Designing a minibinder for a Flavobacteriales peptidyl-prolyl cis-trans isomerase

How can a small protein cover a surface where oily and aromatic side chains lie among polar and charged ones? Burying nonpolar groups is generally favorable, but a polar group stripped of water needs a new partner. That is the problem posed by this site on a peptidyl-prolyl cis-trans isomerase from Flavobacteriales. Every structure and outcome here comes from computation, not from an assay.

Target sequence: MIRLLIVSIFLFTACKSKVVQYPVDYDKDEFMKFSQDRNKEILEEDNQLIKNYIDSTGVNYSKTNFGFWISNSAQYTETMAKGGDYVKYEYEVLDFDNNVVYSKKELGINDAILGKEDLPRGLHVTLQLIEKGDSATALYPSFLAFGGYGDRDRVGGNAPLIFKVKVLDIKKSAKQNPKN

Starting binder, 93 residues: SIMAEAEELVEENGGAPVEFPLKLEDGEAIVTITIVEMRLDDDGDEPLYFVDIQVLADDGDAPKSVSLYDVTESEVASMSDDDVERMARRLLE

Backbone model:
């Protein structure tokens, strides 16, 4: 009795990744136009994936002017962090299948002076939309996460991601006086 | 210009990045610019932008970037292509 269950059900998700192809010998303006057109396509696909995810969760998300969605009202307040402020926070990163890419335990407690740190682009903004002691979930298109290059670690290029963020502390900088 | 194209993307698509090649003495780099409208200024009259400039050289190092907070529209418009290229080259030094 031969139980040859070679289930060659490969997980063949060899999706044709959105390989960015840059023309050879283009001048700068032609390169920028090609890149711009390609990045619009990537953004539209990321946005559609995010919208489908939101629909599946039944959670109300606010779309920000920054091009990502957040699970709170996305309203700035005077007590939230701004550029130059110190923020202590923790976070977790998931993909849109809800697989954990980076766990909160692994990432630990982080801090930043906003505008002085090299953070994922959306995180710069998300940290300004959460009150001290509060949490929010941010849904990023890939260019607001790690972009076309990924993070040179677990995140490949053009990966939209979920960031679950908690702000632990905010220390306001000396306010710049907006005279003039 | 680089910044004019990037600003146009903010209006259309929520800030999809703009990329261009930067020639080096011994190779190339790709510069990636992200512009996102963050908020209005304190008076509620003018937009303030987040501007990120990222560069990745061919040598396989990790990308390097600088992020600018609370950039006014006039400051965005005043960044020449030479200014952007100078900032990108500085990240590579």
């Amino acid at each position: 009795m031969i139980r040859l269950l070679i289930v060659s059900i490969f997980l063949f998700t060899a999706c044709k990744s959105k390989v960015v192809q840059y023309p050879v010998d283009y001048d700068k303006d032609e390169f920028m136009k090609f890149s711009q057109d390609r990045n619009k396509e990537i953004l539209e696909e990321d946005n559609q994936l995010i919208k489908n995810y939101i629909d599946s969760t039944g959670v109300n998300y606010s779309k920000t002017n920054f091009g990502f969605w957040i699970s709170n009202s996305a309203q700035y307040t005077e007590t939230m962090a701004k550029g130059g402020d110190y923020v202590k926070y923790e976070y977790e990163v998931l993909d849109f299948d809800n697989n954990v890419v980076y766990s909160k335990k692994e990432l630990g407690i982080n801090d930043a002076i906003l505008g002085k740190e090299d953070l994922p682009r959306g995180l710069h903004v998300t940290l300004q939309l959460i009150e001290k002691g509060d949490s929010a979930t941010a849904l990023y298109p890939s260019f607001l996460a790690f972009g076309g290059y990924g993070d040179r670690d677990r995140v490949g290029g053009n990966a939209p991601l979920i960031f679950k963020v908690k702000v632990l502390d905010i220390k306001k900088s000396a306010k710049q006086n907006p005279k003039n | 210009s680089i910044m004019a194209e990037a600003e146009e993307l903010v209006e259309e698509n929520g800030g999809a990045p703009v990329e261009f090649p930067l020639k080096l003495e011994d190779g190339e780099a790709i510069v990636t610019i992200t512009i996102v409208e963050m908020r209005l200024d304190d008076d509620g009259d003018e937009p303030l932008y987040f501007v990120d400039i990222q560069v990745l050289a061919d040598d396989g190092d990790a990308p390097k970037s600088v992020s600018l907070y609370d950039v006014t529209e006039s400051e965005v418009a005043s960044m020449s292509d030479d200014d952007v290229e100078r900032m990108a080259r500085r990240l590579l030094e």

Each design is made from the best one so far, called the reference, and compared with it. All swaps are in the binder, and residues belong to the binder unless marked as the target's.

Q: With A to L at position 16 and R to Y at position 39, is the design predicted to bind less or more avidly than the starting binder?

A: More avidly, and both loop swaps carry forward. A16 touches only target N39, whereas the longer leucine also reaches target K40, L43 and F143. Y39 rests on target G83, giving up arginine's contact with target Y76 and hydrogen bond to target Q128. Leucine's added nonpolar contact may help, but the pose shifts and neither swap is tested alone.

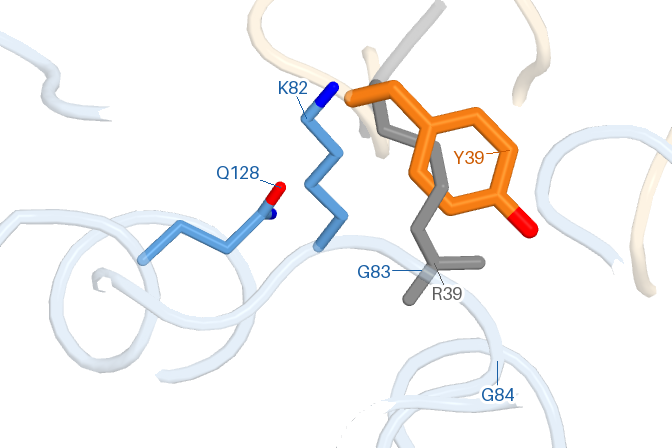
R to Y at position 39 near target G83 and Q128, with the old binder laid onto the new pose, the old side chain gray, the new one orange and target residues blue. Dashes in these pictures mark polar contacts in a single prediction; the text goes by what most predictions agree on, which may be fewer bonds.

Q: Should I expect D to N at position 70 to leave binding intact, or change it?

A: Expect it to stay about intact, so the reference stands. This loop residue trades a salt bridge with target K116 for a hydrogen bond to the backbone of target G115. One polar contact plausibly makes up for the other.

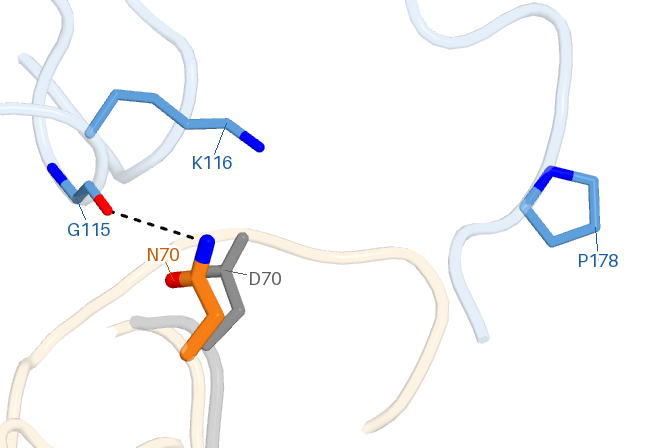
D to N at position 70, with target G115 and K116.

Q: Compare P to T at position 17 with the reference: which is predicted to bind more tightly?

A: The reference, by far. Threonine keeps the loop's backbone hydrogen bond to target N39 but loses proline's packing against target N39 and F143. Neighboring L16 also leaves target F143. The proline ring probably supplies both a nonpolar surface and a fixed loop shape.

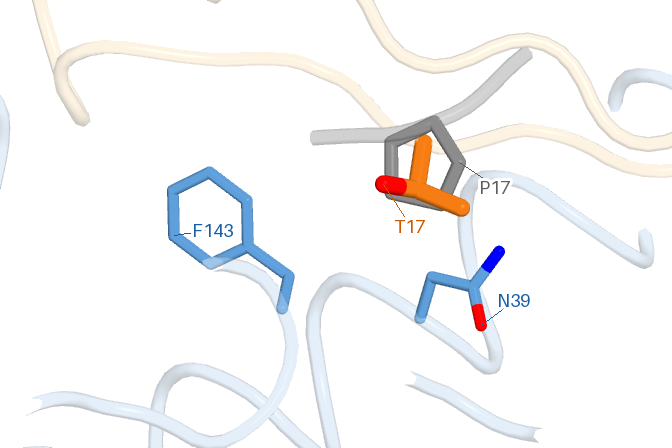
P to T at position 17, with target N39 and F143.

Q: What's the likely effect of I to S at position 30 with F to L at position 50?

A: A predicted loss in binding. In the reference, these strand residues lie against target F31 and H124 respectively, while their smaller replacements only graze the target. Reduced packing is a likely cause, though the blame cannot be divided.

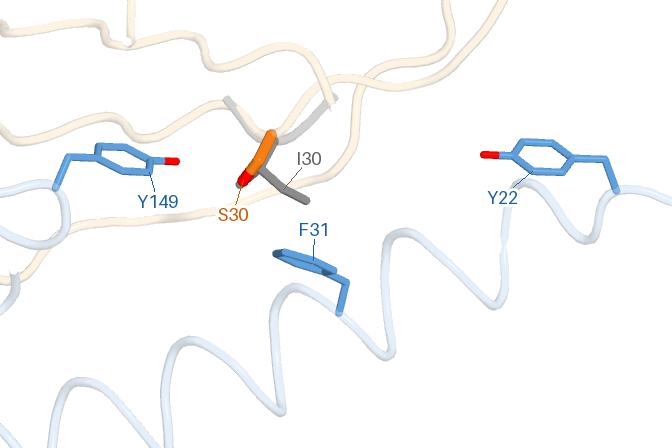
I to S at position 30, with target Y22, F31 and Y149.

Q: Does D to Q at position 81 weaken or strengthen binding?

A: It weakens predicted binding. Either residue, in the third helix, only brushes target K28, and elsewhere L16 loses touch with target F143. Removing a negative charge near lysine may cost an attraction that needs no close contact.

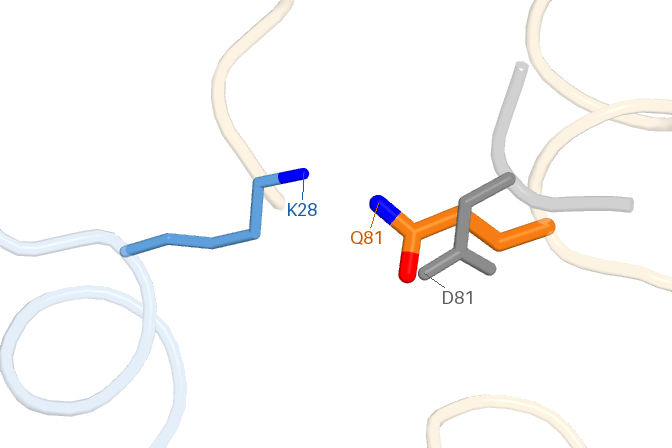
D to Q at position 81, with target K28.

Q: Is a design with N to Y at position 13 and Q to F at position 54 predicted to bind less or more avidly?

A: Less avidly. Loop residue Y13 adds target K40 to an existing contact with target L43, and strand residue F54 settles against target Y149, which glutamine hardly reaches. However, the pose shifts: L16 and E19 lose target N39, and P63 loses target Y149. The rings may displace more than they add.

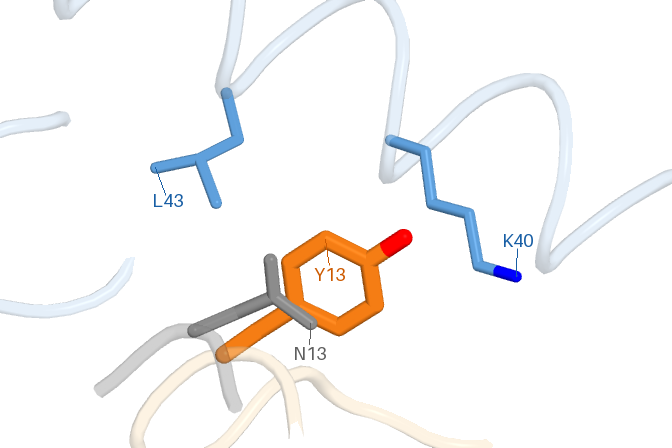
N to Y at position 13, with target K40 and L43.

Q: Should I expect P to R at position 17 to preserve binding, or change it?

A: Expect a large change for the worse. No reliable pose emerges, so arginine's contacts are unknown. A long, flexible, charged side chain seems a poor substitute for the compact ring against target N39 and F143.

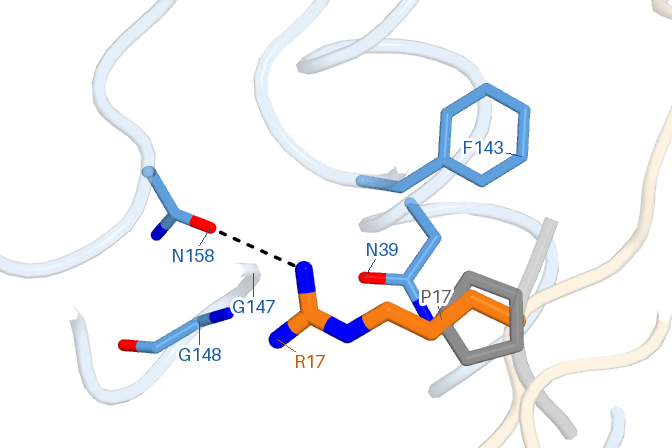
P to R at position 17, with target N39 and F143.

Q: Which is modelled to bind more tightly, the reference or the design with D to Y at position 81?

A: The reference. Tyrosine gains contact with target M32, but F20 and P21 both lose target K28. As with glutamine, the negative charge is gone, and new packing apparently fails to compensate.

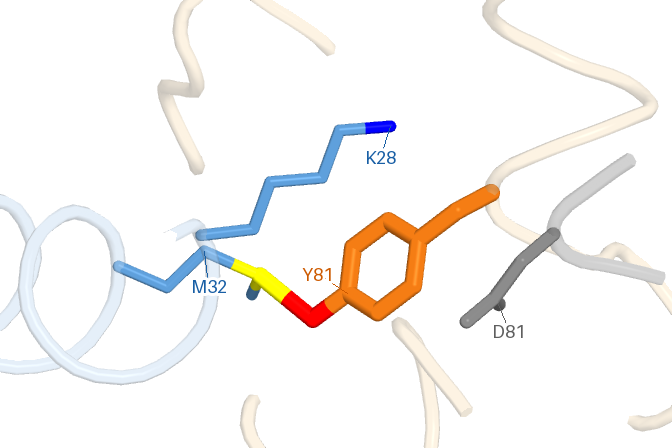
D to Y at position 81, with target K28 and M32.

Q: What's the likely effect of L to Y at position 16 with E to D at position 37?

A: Binding is predicted to fall. Tyrosine hydrogen bonds to the backbone of target Q36 and K40 but lacks leucine's contact with target F143. In the second strand, the shorter D37 scarcely reaches target F66, where glutamate rests. Either loss could outweigh the new bonds.

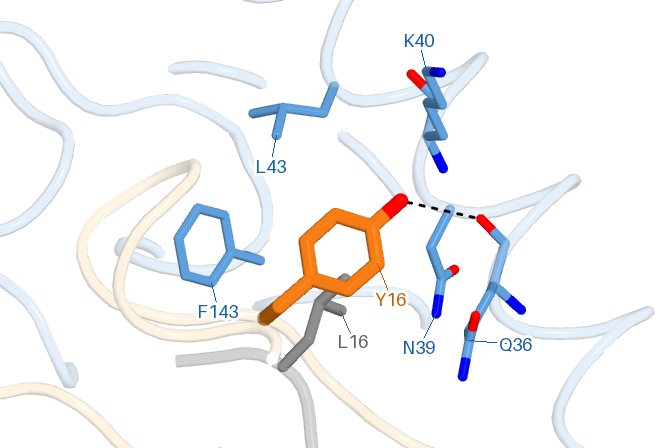
L to Y at position 16, with target Q36, N39, K40, L43 and F143.

Q: Does E to K at position 19 with T to Q at position 34 weaken or strengthen binding?

A: It greatly weakens predicted binding. E19, in the first strand, hydrogen bonds to target S35 and N39 and forms a salt bridge with target R38. Lysine loses these and carries the same charge as that arginine. This is the likelier cause, since strand residue Q34 keeps contact with target R121 and adds a hydrogen bond, but the swaps are not separated.

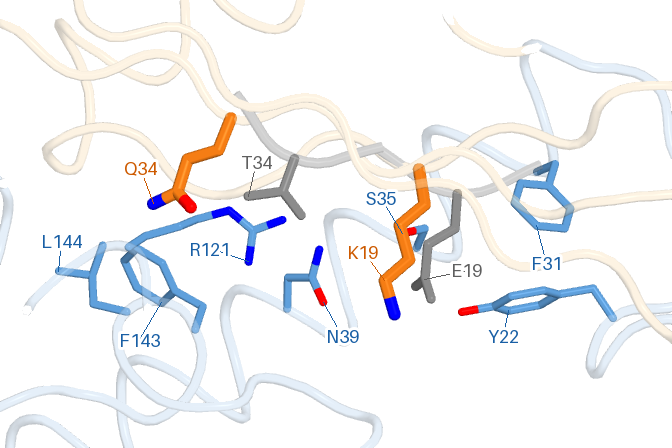
E to K at position 19 and T to Q at position 34, with target S35, N39 and R121.

Q: With P to N at position 17 and E to L at position 19, is binding predicted to be less or more avid?

A: Far less avid, with no dependable pose to inspect. The design removes both the ring that meets target F143 and the carboxylate that pairs with target S35, R38 and N39. Leucine's side chain cannot make such polar bonds, so both swaps may contribute.

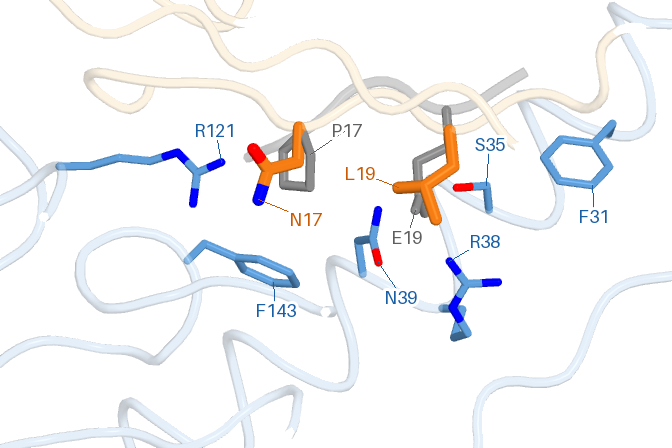
P to N at position 17 and E to L at position 19, laid onto the reference pose, with target S35, R38, N39 and F143.

Q: Should I expect A to I at position 62 to leave binding intact, or change it?

A: Expect no real change, and the swap is not kept. Both side chains lie against target R152 from a loop, and the extra bulk finds no new partner.

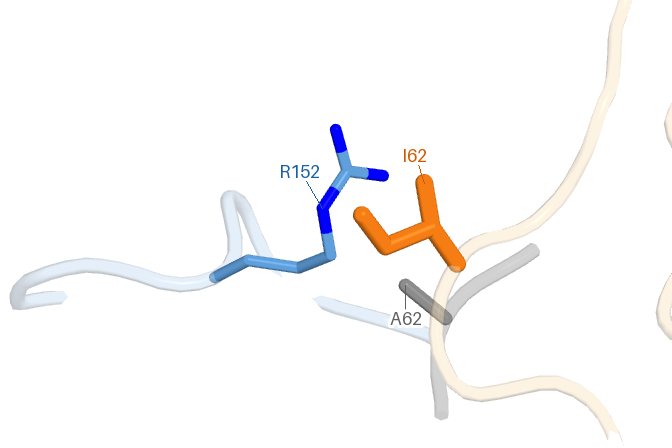
A to I at position 62, with target R152.

Q: Compare L to I at position 48 with the reference: which is predicted to bind more tightly?

A: The I48 design, which becomes the reference. Neither side chain at this loop position touches the target consistently, so direct contacts do not explain the gain.

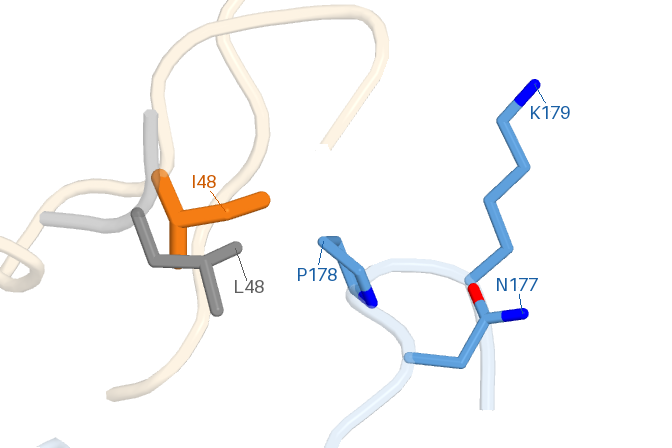
L to I at position 48, with target N177, P178 and K179.

Q: What's the likely effect of F to L at position 20 with D to E at position 81?

A: A large predicted loss. In the first strand, F20 spans target K28 and M32, while leucine reaches only the methionine. D81 forms a salt bridge with target K28 in the current reference, and glutamate preserves it. Suspicion therefore falls on the missing ring, although that swap is not isolated, and L16, M38 and A62 lose contacts too.

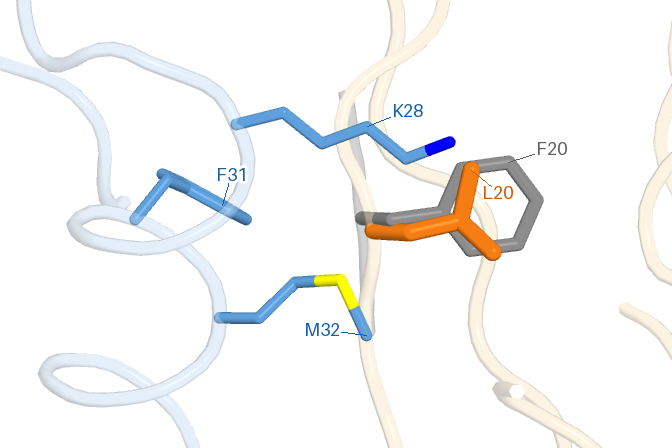
F to L at position 20, with target K28, F31 and M32.

Q: Does Q to Y at position 54 with Y to K at position 69 weaken or strengthen binding?

A: It strengthens predicted binding, and both swaps join the reference. Y54, like glutamine, lies against target Y149. Loop residue K69 keeps tyrosine's contact with target K116, drops target G115 and E117, and replaces hydrogen bonding to target D118 with a salt bridge. Elsewhere, T32 gains a hydrogen bond to target Y149. Charge pairing, aromatic contact or both could be responsible.

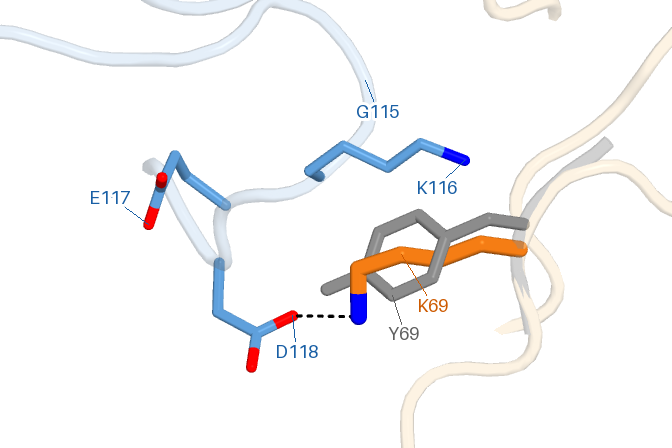
Y to K at position 69, with target G115, K116, E117 and D118.

Q: Is a design with Y to S at position 39 and F to D at position 50 predicted to bind less or more avidly?

A: Less avidly. Y39 covers target G83, and F50 sits against target R121 and H124. Neither small polar replacement holds a lasting contact, which suggests that reach and packing matter here.

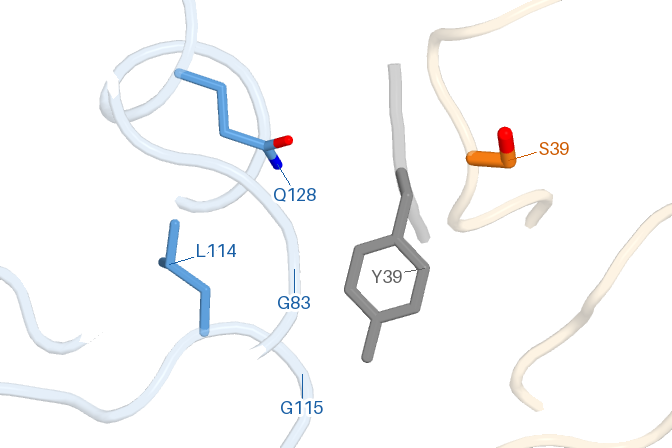
Y to S at position 39, with target G83, L114, G115 and Q128.

Q: Should I expect E to K at position 28 with D to I at position 52 to preserve binding, or change it?

A: Expect it to become much weaker. In the third strand, isoleucine still touches target R121 but cannot form aspartate's salt bridge. Position 28, in the second strand, goes from no regular contact to skimming target Y26. The broken charge pair is the likelier explanation, though the charge reversal may also count.

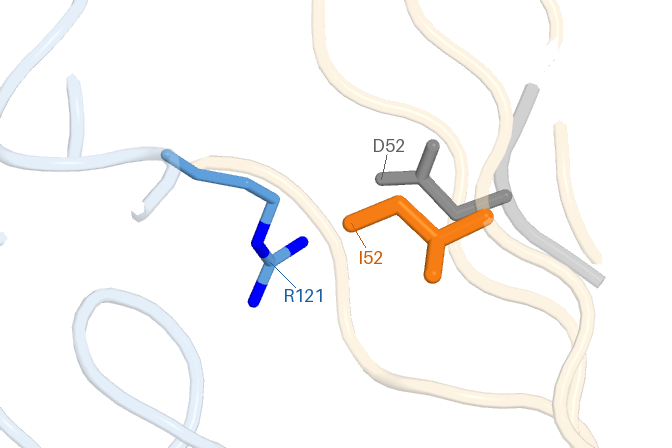
D to I at position 52, with target R121.

Q: Which is modelled to bind more tightly, the reference or the design with E to K at position 19 and P to R at position 21?

A: The reference, by a wide margin. There, E19 hydrogen bonds to target S35 and N39, and P21 rests on target F31. The new design cannot be placed with confidence, so a poor fit for two positive charges on this strand is only an inference.

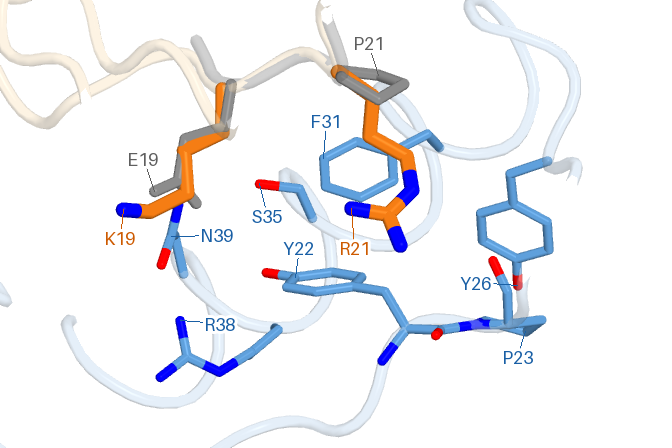
E to K at position 19 and P to R at position 21, laid onto the reference pose, with target F31, S35, R38 and N39.

The best design overall carries L16, Y39, I48, Y54 and K69. It is predicted to bind far better than the start, with a confidently modelled interface.

Final sequence: SIMAEAEELVEENGGLPVEFPLKLEDGEAIVTITIVEMYLDDDGDEPIYFVDIYVLADDGDAPKSVSLKDVTESEVASMSDDDVERMARRLLE

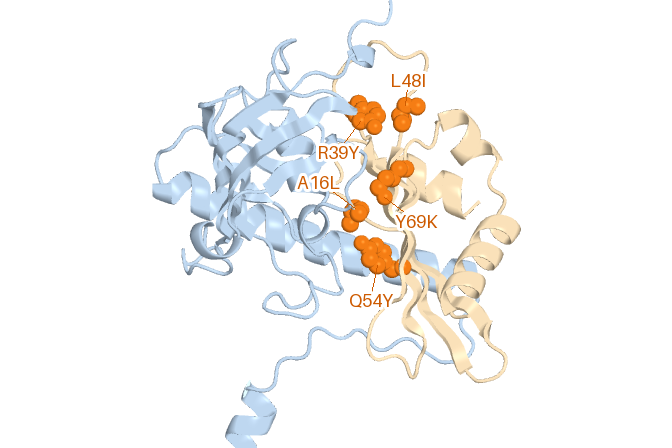
The final complex, with the target pale blue, the binder pale orange and side chains that differ from the start as orange spheres.

The predictions favor a binder whose positions 16 to 21 match the target's alternating nonpolar and polar groups. Proline at 17, against target N39 and F143, has the clearest support. Paired swaps point to leucine at 16, glutamate at 19 for target S35 and N39, and phenylalanine at 20 across target K28 and M32. With the same caution, they support proline at 21 and isoleucine at 30 by target F31, and aromatic rings at 39 and 50. Isoleucine at 48 is favored for reasons unseen.

The predictions also favor opposite charges facing each other: aspartate at 81 for target K28, aspartate at 52 for target R121, and lysine at 69 for target D118, the last tested only alongside tyrosine at 54. They argue against neutralizing those acids, putting positive charges at 17, 19 or 21, shrinking the packing side chains, or adding rings whose new contacts come at the expense of existing ones.